# A nanobody against a Methanobrevibacter SseB family protein

One strand glutamate stood out on the target, an SseB family protein from Methanobrevibacter: it faced a lysine and two arginines of the starting nanobody. Every structure here came from a model, and binding effects were predicted from those interfaces rather than measured.

Target sequence: MICPRCDGNFRNNKPCDTCGITYEELIKSIRHDEMKKLFVKIGDMIEHHEDFTVEESLLAVELKNSSLLIPAKIVDGALGAMTVEDEKNRRFITLYTDIEEYENAKTGIEPLTNPFSEMVHLLDDRLEGFVINKDSVACEIPKNFLKKYFADDLRT

Starting binder: QVQLQESGGGLVQAGGSLRLSCAASGIIAPNSVIAWYRQTPGKQRERIAIIDIDGEISYVDSVKGRFTISRDDAKNTMYLQMNSLIPEDTAVYYCNLKLPASALRIRFWGRGTQVTVSS

The predicted pose of the binder on its target:
Amino acid sequence: MICPRCDGNFRNNKPCDTCGITYEELIKSIRHDEMKKLFVKIGDMIEHHEDFTVEESLLAVELKNSSLLIPAKIVDGALGAMTVEDEKNRRFITLYTDIEEYENAKTGIEPLTNPFSEMVHLLDDRLEGFVINKDSVACEIPKNFLKKYFADDLRT
Amino acid sequence: QVQLQESGGGLVQAGGSLRLSCAASGIIAPNSVIAWYRQTPGKQRERIAIIDIDGEISYVDSVKGRFTISRDDAKNTMYLQMNSLIPEDTAVYYCNLKLPASALRIRFWGRGTQVTVSS
Repeated sequence: MICPRCDGNFRNNKPCDTCGITYEELIKSIRHDEMKKLFVKIGDMIEHHEDFTVEESLLAVELKNSSLLIPAKIVDGALGAMTVEDEKNRRFITLYTDIEEYENAKTGIEPLTNPFSEMVHLLDDRLEGFVINKDSVACEIPKNFLKKYFADDLRT
Repeated sequence: QVQLQESGGGLVQAGGSLRLSCAASGIIAPNSVIAWYRQTPGKQRERIAIIDIDGEISYVDSVKGRFTISRDDAKNTMYLQMNSLIPEDTAVYYCNLKLPASALRIRFWGRGTQVTVSS
């Protein structure tokens, strides 16, 4: 696994081979304050009927450069991600920007982290997308957003 | 920033009633999705009542017939009338607002209000 802090590697439960951070320390250090500010800003702009096209593209950049927390287990070599449904029975994989958001969710699962662009590969025909920080200012990232900004990742 | 503030919680005897209010800091669009959730310690939040984008109301079975969700768009407020309360209704109650948009959907929570139903 590539360390998002320094591009080193985690292997065999050892700290990153470049910067020495442990996986537990990495998980606790993950923060995306600018992404969270964008959720709030976009929400305020939607409420006031403002054009948020620029902010949407900024969010895509933040996502492309992010490693988020995911409640998931490996089952038979495949990643089984926790999902939730919305009011229209559309299913979303749950993601979190930081450990505080993750712990508030009470998932009962130890967190994993991956680059967001790698997690796009988890989507199948039964899933609408991702929901980030469902227990605070939540942002739903539907497939239409991903088709616009992450098209290459969806094809694989 | 959109802010939601719950009020009306507290201690009540079993069989009693409470009315929860949730005031929003700005104008709530008519097509917003409005819901009440509740949470007990160590568990995830459970959606118990919702008014969807079409204005359709639904409840979970455990509160159906006892709880009534409503909204007053002129006051930017939504309500949960809770009747025939039982100790199992003891929880923190949260209001939730989901703003509709074509590409992204943003959801906001209130800070929560404690409801305690004594036997």

Numbering ran sequentially along each chain, not by an antibody scheme. Each trial mutated the working design, the best binder up to that point.

## CDR3 against the helices and strand

Trial 1 changed binder Leu104 to Met and Arg107 to Glu, both in CDR3. The leucine had rested on target Ile42, Glu56, Leu59 and Phe145. The arginine had lain against target Ala138, hydrogen-bonded to it backbone to backbone, and formed a salt bridge with Glu140.

The takeaway was a large drop in predicted binding, and the starting binder was kept. No reliable pose emerged. A new acid near target Glu140 may have been repelled, though the methionine could also have contributed.

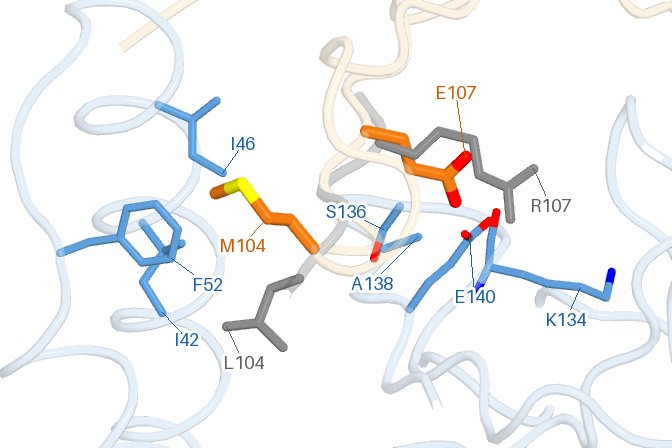
Leu104 to Met and Arg107 to Glu, laid onto the earlier pose near target Ile42, Ala138 and Glu140, with old side chains gray, new ones orange and target residues blue. In every panel, a dashed line is a polar contact in that particular model; the description keeps to bonds found in a majority of the models.

Trial 2 changed CDR3 Ala103 to Tyr and Ile106 to His. The alanine had grazed target Glu56, Pro142 and Phe145, while the isoleucine had nestled among Phe39, Ile42, Gly43 and Cys139.

There was reason to expect weaker binding, so both were dropped. The variant could not be placed with confidence. Polar histidine plausibly suited that hydrophobic patch poorly, or tyrosine was too bulky.

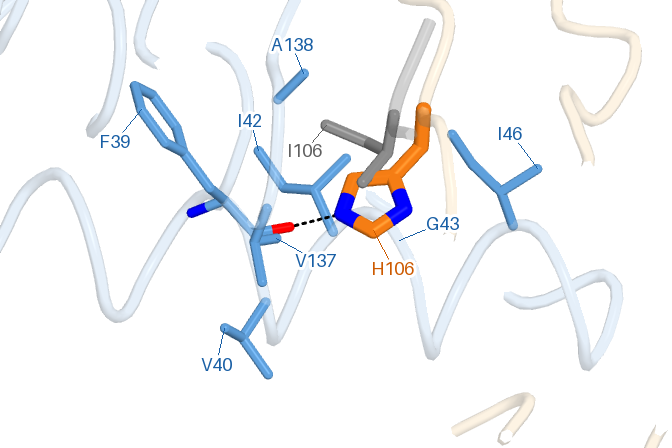
Ile106 to His beside target Phe39, Ile42 and Gly43.

## The target's charged loop

Trial 3 changed CDR2 Ile50 to Tyr and CDR3 Lys98 to Tyr. The isoleucine had leaned on target Glu87. The lysine had formed salt bridges with target Glu87 and Glu140, close to the like-charged Arg90.

Predicted affinity was compromised, and the pair was discarded. The pose was uncertain, but tyrosine could not supply the charge that had linked two target acids, and either ring might have crowded the loop.

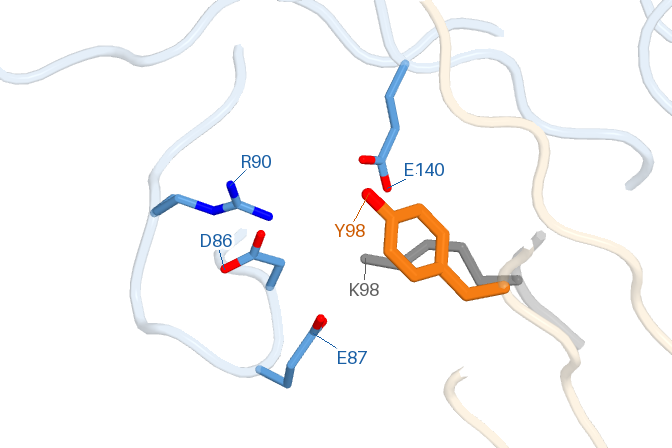
Lys98 to Tyr among target Asp86, Glu87, Arg90 and Glu140.

Trial 4 changed CDR2 Asp52 to Arg. The aspartate had formed a salt bridge with target Lys88.

The model suggested far less avid binding, and the working design stayed. No dependable pose was found. Reversing the charge probably replaced attraction to target Lys88 with repulsion.

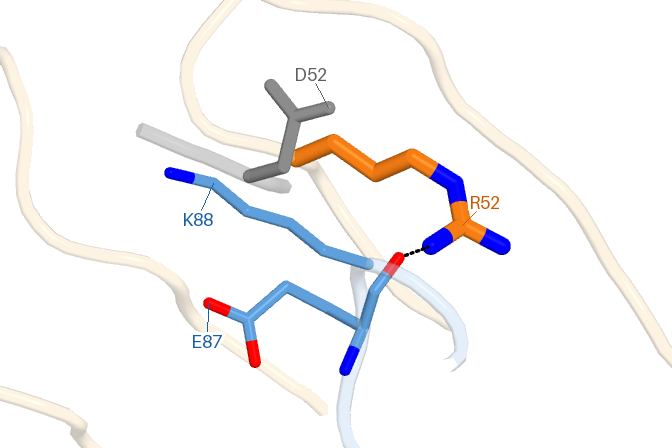
Asp52 to Arg beside target Glu87 and Lys88.

## Around the CDR3 tip

Trial 5 changed CDR3 Leu104 to Gln and Phe108 to Val. The leucine had contacted target Ile42, Glu56, Leu59 and Phe145, and the phenylalanine had covered Gly43 and Val137.

Computed affinity stood far below that of the working design, and neither mutation was kept. The binder's placement was unresolved. One side chain became polar and the other smaller, so both may have weakened hydrophobic packing.

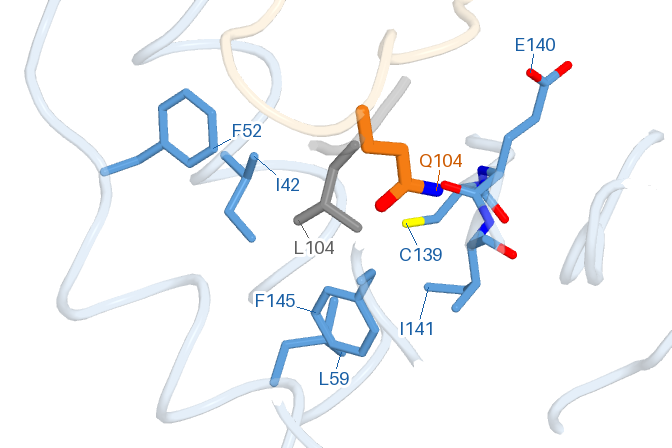
Leu104 to Gln, laid onto the earlier pose near target Ile42, Leu59 and Phe145.

Trial 6 changed binder Ala103 to Thr, where alanine had only brushed target Glu56, Pro142 and Phe145.

The variant was predicted to associate more readily and became the working design. Thr103 hydrogen-bonded to target Glu56. Binder Arg105 gained contact with target Pro142, while binder Arg47 left target Glu87. A small hydroxyl-bearing side chain apparently reached the acid without crowding it.

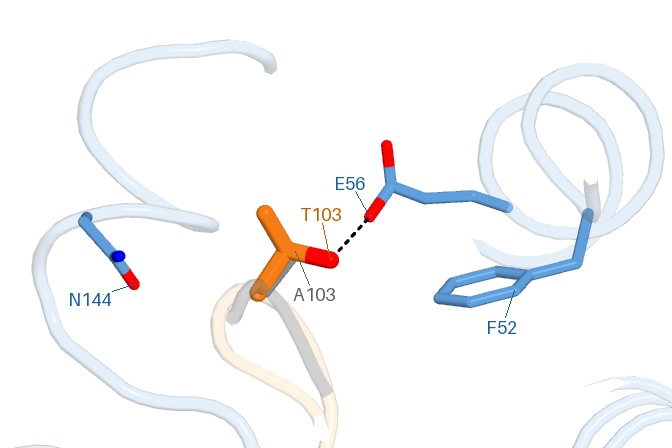
Ala103 to Thr near target Phe52, Glu56 and Asn144.

Trial 7 changed CDR3 Ser102 to Ile. The serine had made no consistent contact with the target.

Predicted binding deteriorated sharply, so serine stayed. No credible pose resulted, and the contacts offered no explanation. Serine may have helped shape the loop.

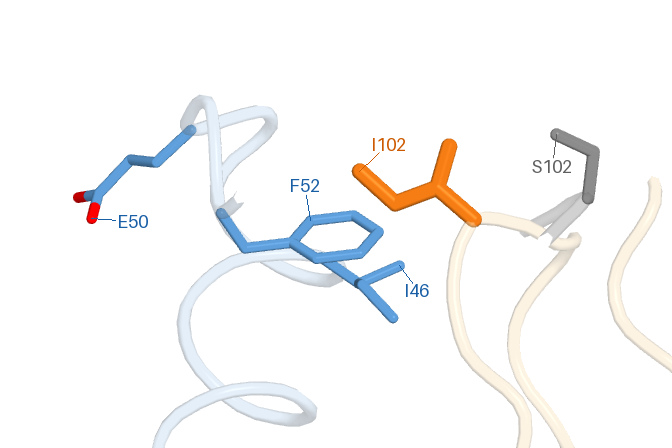
Ser102 to Ile, laid onto the earlier pose near target Ile46, Glu50 and Phe52.

Trial 8 changed binder Asp52 to Ser and Ser102 to Gly. In this working design the aspartate had rested on target Glu87, and the serine had no lasting partner.

Much weaker binding was expected, and both were rejected. Ser52 only skimmed target Glu87, and Gly102 found no steady contact. Binder Thr103 met target Phe145 but lost its hydrogen bond to Glu56. Binder Asp54 lost its salt bridge with target Lys88, and binder Arg105 left target Pro142. Less negative charge in CDR2, a floppier CDR3, or both might have been responsible.

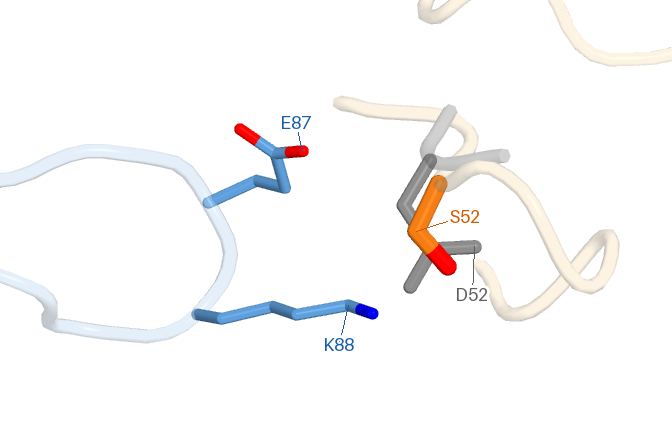
Asp52 to Ser beside target Glu87 and Lys88.

Trial 9 changed binder Ser102 to Pro and Leu104 to Arg. Of the two, only the leucine had steadily engaged the target, at Ile42, Glu56, Leu59 and Phe145.

Modelled affinity was severely compromised, leaving the working design unchanged. No trustworthy pose was obtained. Proline may have distorted the loop, and arginine would have brought charge to a mostly nonpolar surface.

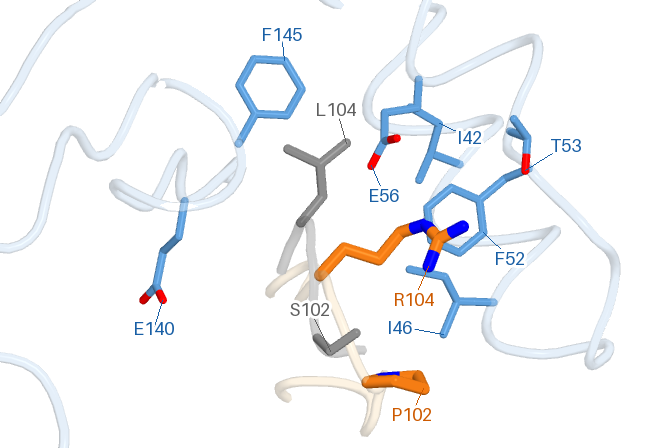
Leu104 to Arg and Ser102 to Pro, laid onto the earlier pose near target Ile42, Glu56 and Phe145.

## CDR1 and the flanks of CDR3

Trial 10 changed CDR1 Val33 to Asn. The valine had lain against target Glu87.

By prediction, the variant might well bind about as before, and it was not adopted. Asn33 hydrogen-bonded to target Glu87, which binder Arg47 also touched again. Binder Leu104 lost target Glu56 and Leu59, and binder Trp109 stopped packing against target Lys134. Gains and losses perhaps cancelled.

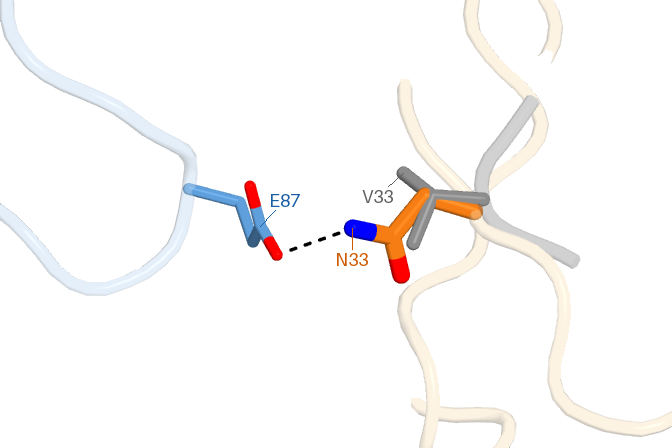
Val33 to Asn beside target Glu87.

Trial 11 changed CDR3 Leu99 to Val and Arg107 to Ala. The leucine had sat on target Gly43 and Ile46. The arginine had provided packing and a backbone hydrogen bond at target Ala138, plus a salt bridge with Glu140.

Predicted affinity stood far above that of the working design, and both mutations were carried forward. Val99 kept the leucine's partners, and Ala107 kept only the backbone bond. Binder Ala101 gained target Phe52, and binder Thr103 settled against target Glu56 and Phe145, although binder Leu104 left target Glu56 and Leu59. Binder Lys98 was no longer close to target Arg90.

Smaller side chains may have let the loop seat better, with less crowding of positive charges. Neither mutation could be credited alone, but the arginine's salt bridge appeared dispensable.

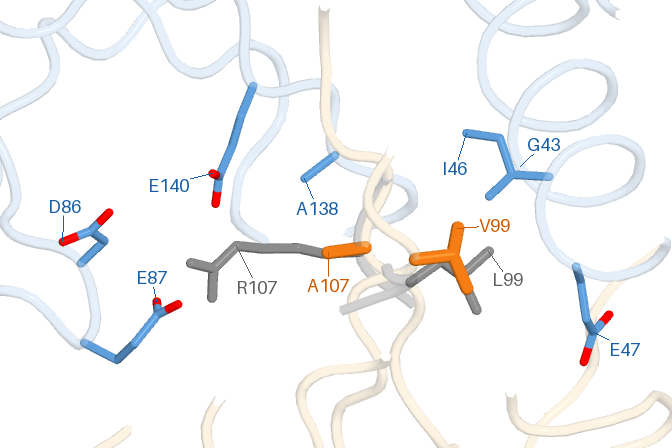
Arg107 to Ala and Leu99 to Val near target Gly43, Ile46, Ala138 and Glu140.

Trial 12 changed CDR1 Ile27 to Leu. The isoleucine's backbone had hydrogen-bonded to target Glu47.

The variant was computed to associate about as readily as the working design, which was retained. Leu27 merely grazed target Glu47 and His49, suggesting that the lost bond had mattered little.

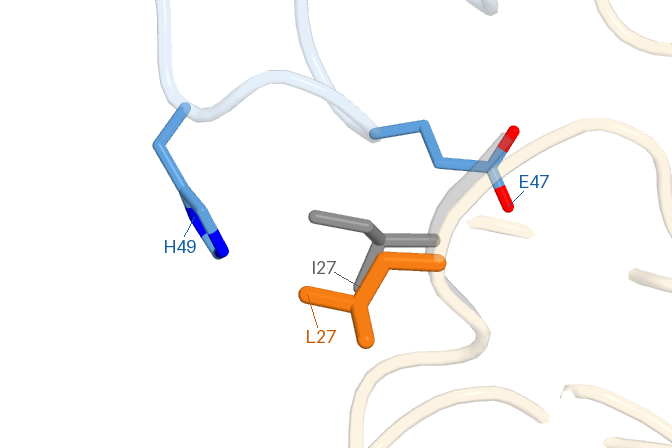
Ile27 to Leu near target Glu47 and His49.

Trial 13 changed CDR1 Ile28 to Leu and Val33 to Ile. The old residues had only lightly touched target Glu47 and Glu87, respectively.

The takeaway was improved predicted binding, and this became the working design. The new side chains touched those acids just as lightly, so their own contacts did not explain it. Binder Ser32 gained a hydrogen bond to target Glu47, and binder Gln44 gained one to target Lys134. Binder Val99 reached target Glu47, while binder Thr103 left target Phe145. A subtle repositioning of CDR1 was a possible cause.

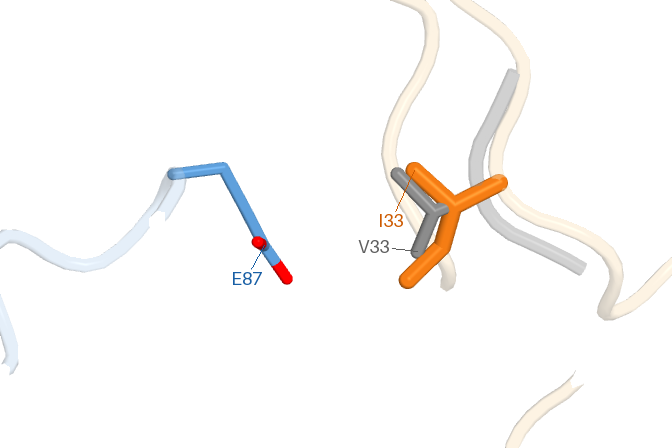
Val33 to Ile beside target Glu87.

## CDR2 and the CDR3 tip

Trial 14 changed binder Asp52 to Arg and Ala101 to Gly. The aspartate had paired with target Lys88, and the CDR3 alanine had fitted against target Ile46 and Phe52.

There was reason to expect weaker binding, and neither was kept. Arg52 hydrogen-bonded to the backbone of target Glu87, Gly101 scarcely reached target Ile46 and Phe52, and binder Gln1 gained a backbone bond to target Asp44. The new bonds apparently did not repay the lost salt bridge and methyl group.

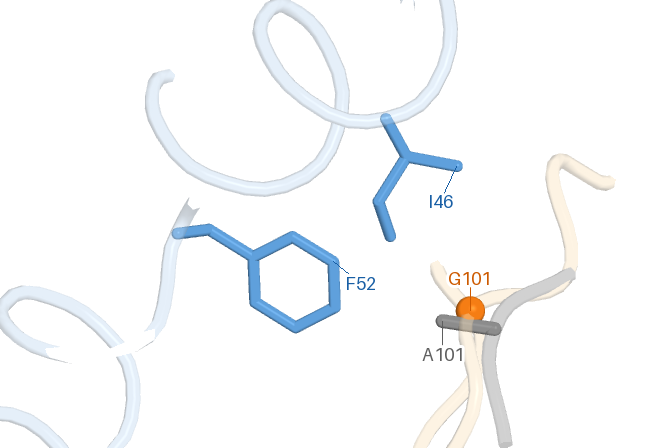
Ala101 to Gly beside target Ile46 and Phe52.

Trial 15 changed CDR3 Thr103 to Trp and Phe108 to Leu. The threonine had touched and hydrogen-bonded to target Glu56, and the phenylalanine had covered target Gly43 and Val137.

Predicted affinity was heavily compromised, and both were dropped. The pose could not be established. Tryptophan may have been too large, and leucine may have replaced the flat ring poorly.

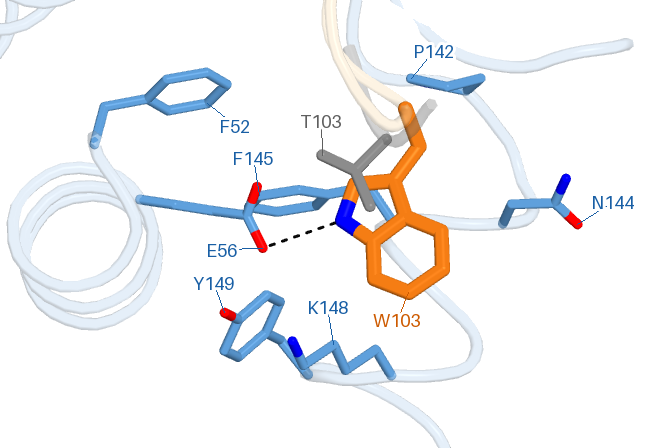
Thr103 to Trp near target Phe52, Glu56 and Phe145.

## What the predictions favored

The overall best came from trial 13 and carried Ile28 to Leu, Val33 to Ile, Leu99 to Val, Ala103 to Thr and Arg107 to Ala. Its interface was modelled with confidence, and its predicted binding was far better than the starting binder's.

Final binder: QVQLQESGGGLVQAGGSLRLSCAASGILAPNSIIAWYRQTPGKQRERIAIIDIDGEISYVDSVKGRFTISRDDAKNTMYLQMNSLIPEDTAVYYCNLKVPASTLRIAFWGRGTQVTVSS

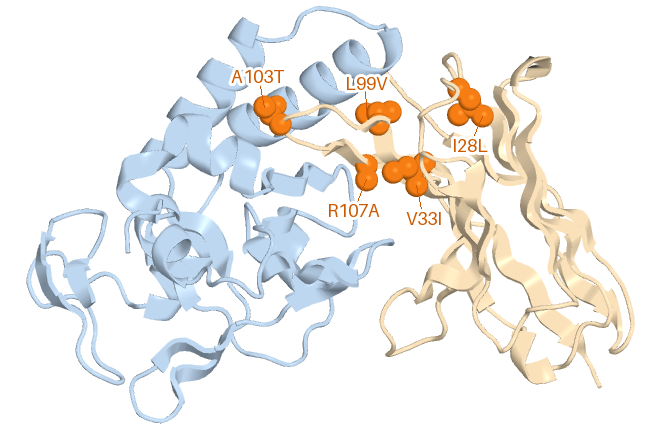
The whole final complex, target pale blue and binder pale orange, with side chains that differ from the start as orange spheres.

The predictions favored a hydrophobic CDR3 face: binder Val99 and Ala101 on target Ile46, Leu104 on Phe145, Ile106 among Phe39, Ile42, Gly43 and Cys139, and Phe108 over Gly43 and Val137. They also favored a small hydrogen-bond donor at binder position 103 for target Glu56, and serine at 102.

Charges were best matched locally, with binder Lys98 and Arg105 facing target Glu87 and Glu140, and binder Asp52 facing target Lys88. At binder position 107, alanine was enough to keep the backbone bond to target Ala138. Framework Arg45 and Trp109, never varied, held the target loop around Asp135.

Single mutations argued against arginine at binder position 52 and isoleucine at 102. Paired mutations warned, less certainly, against large aromatics at 103, polar residues at 104 or 106, an acid at 107, losing the charge at 98, and shrinking 101 or 108.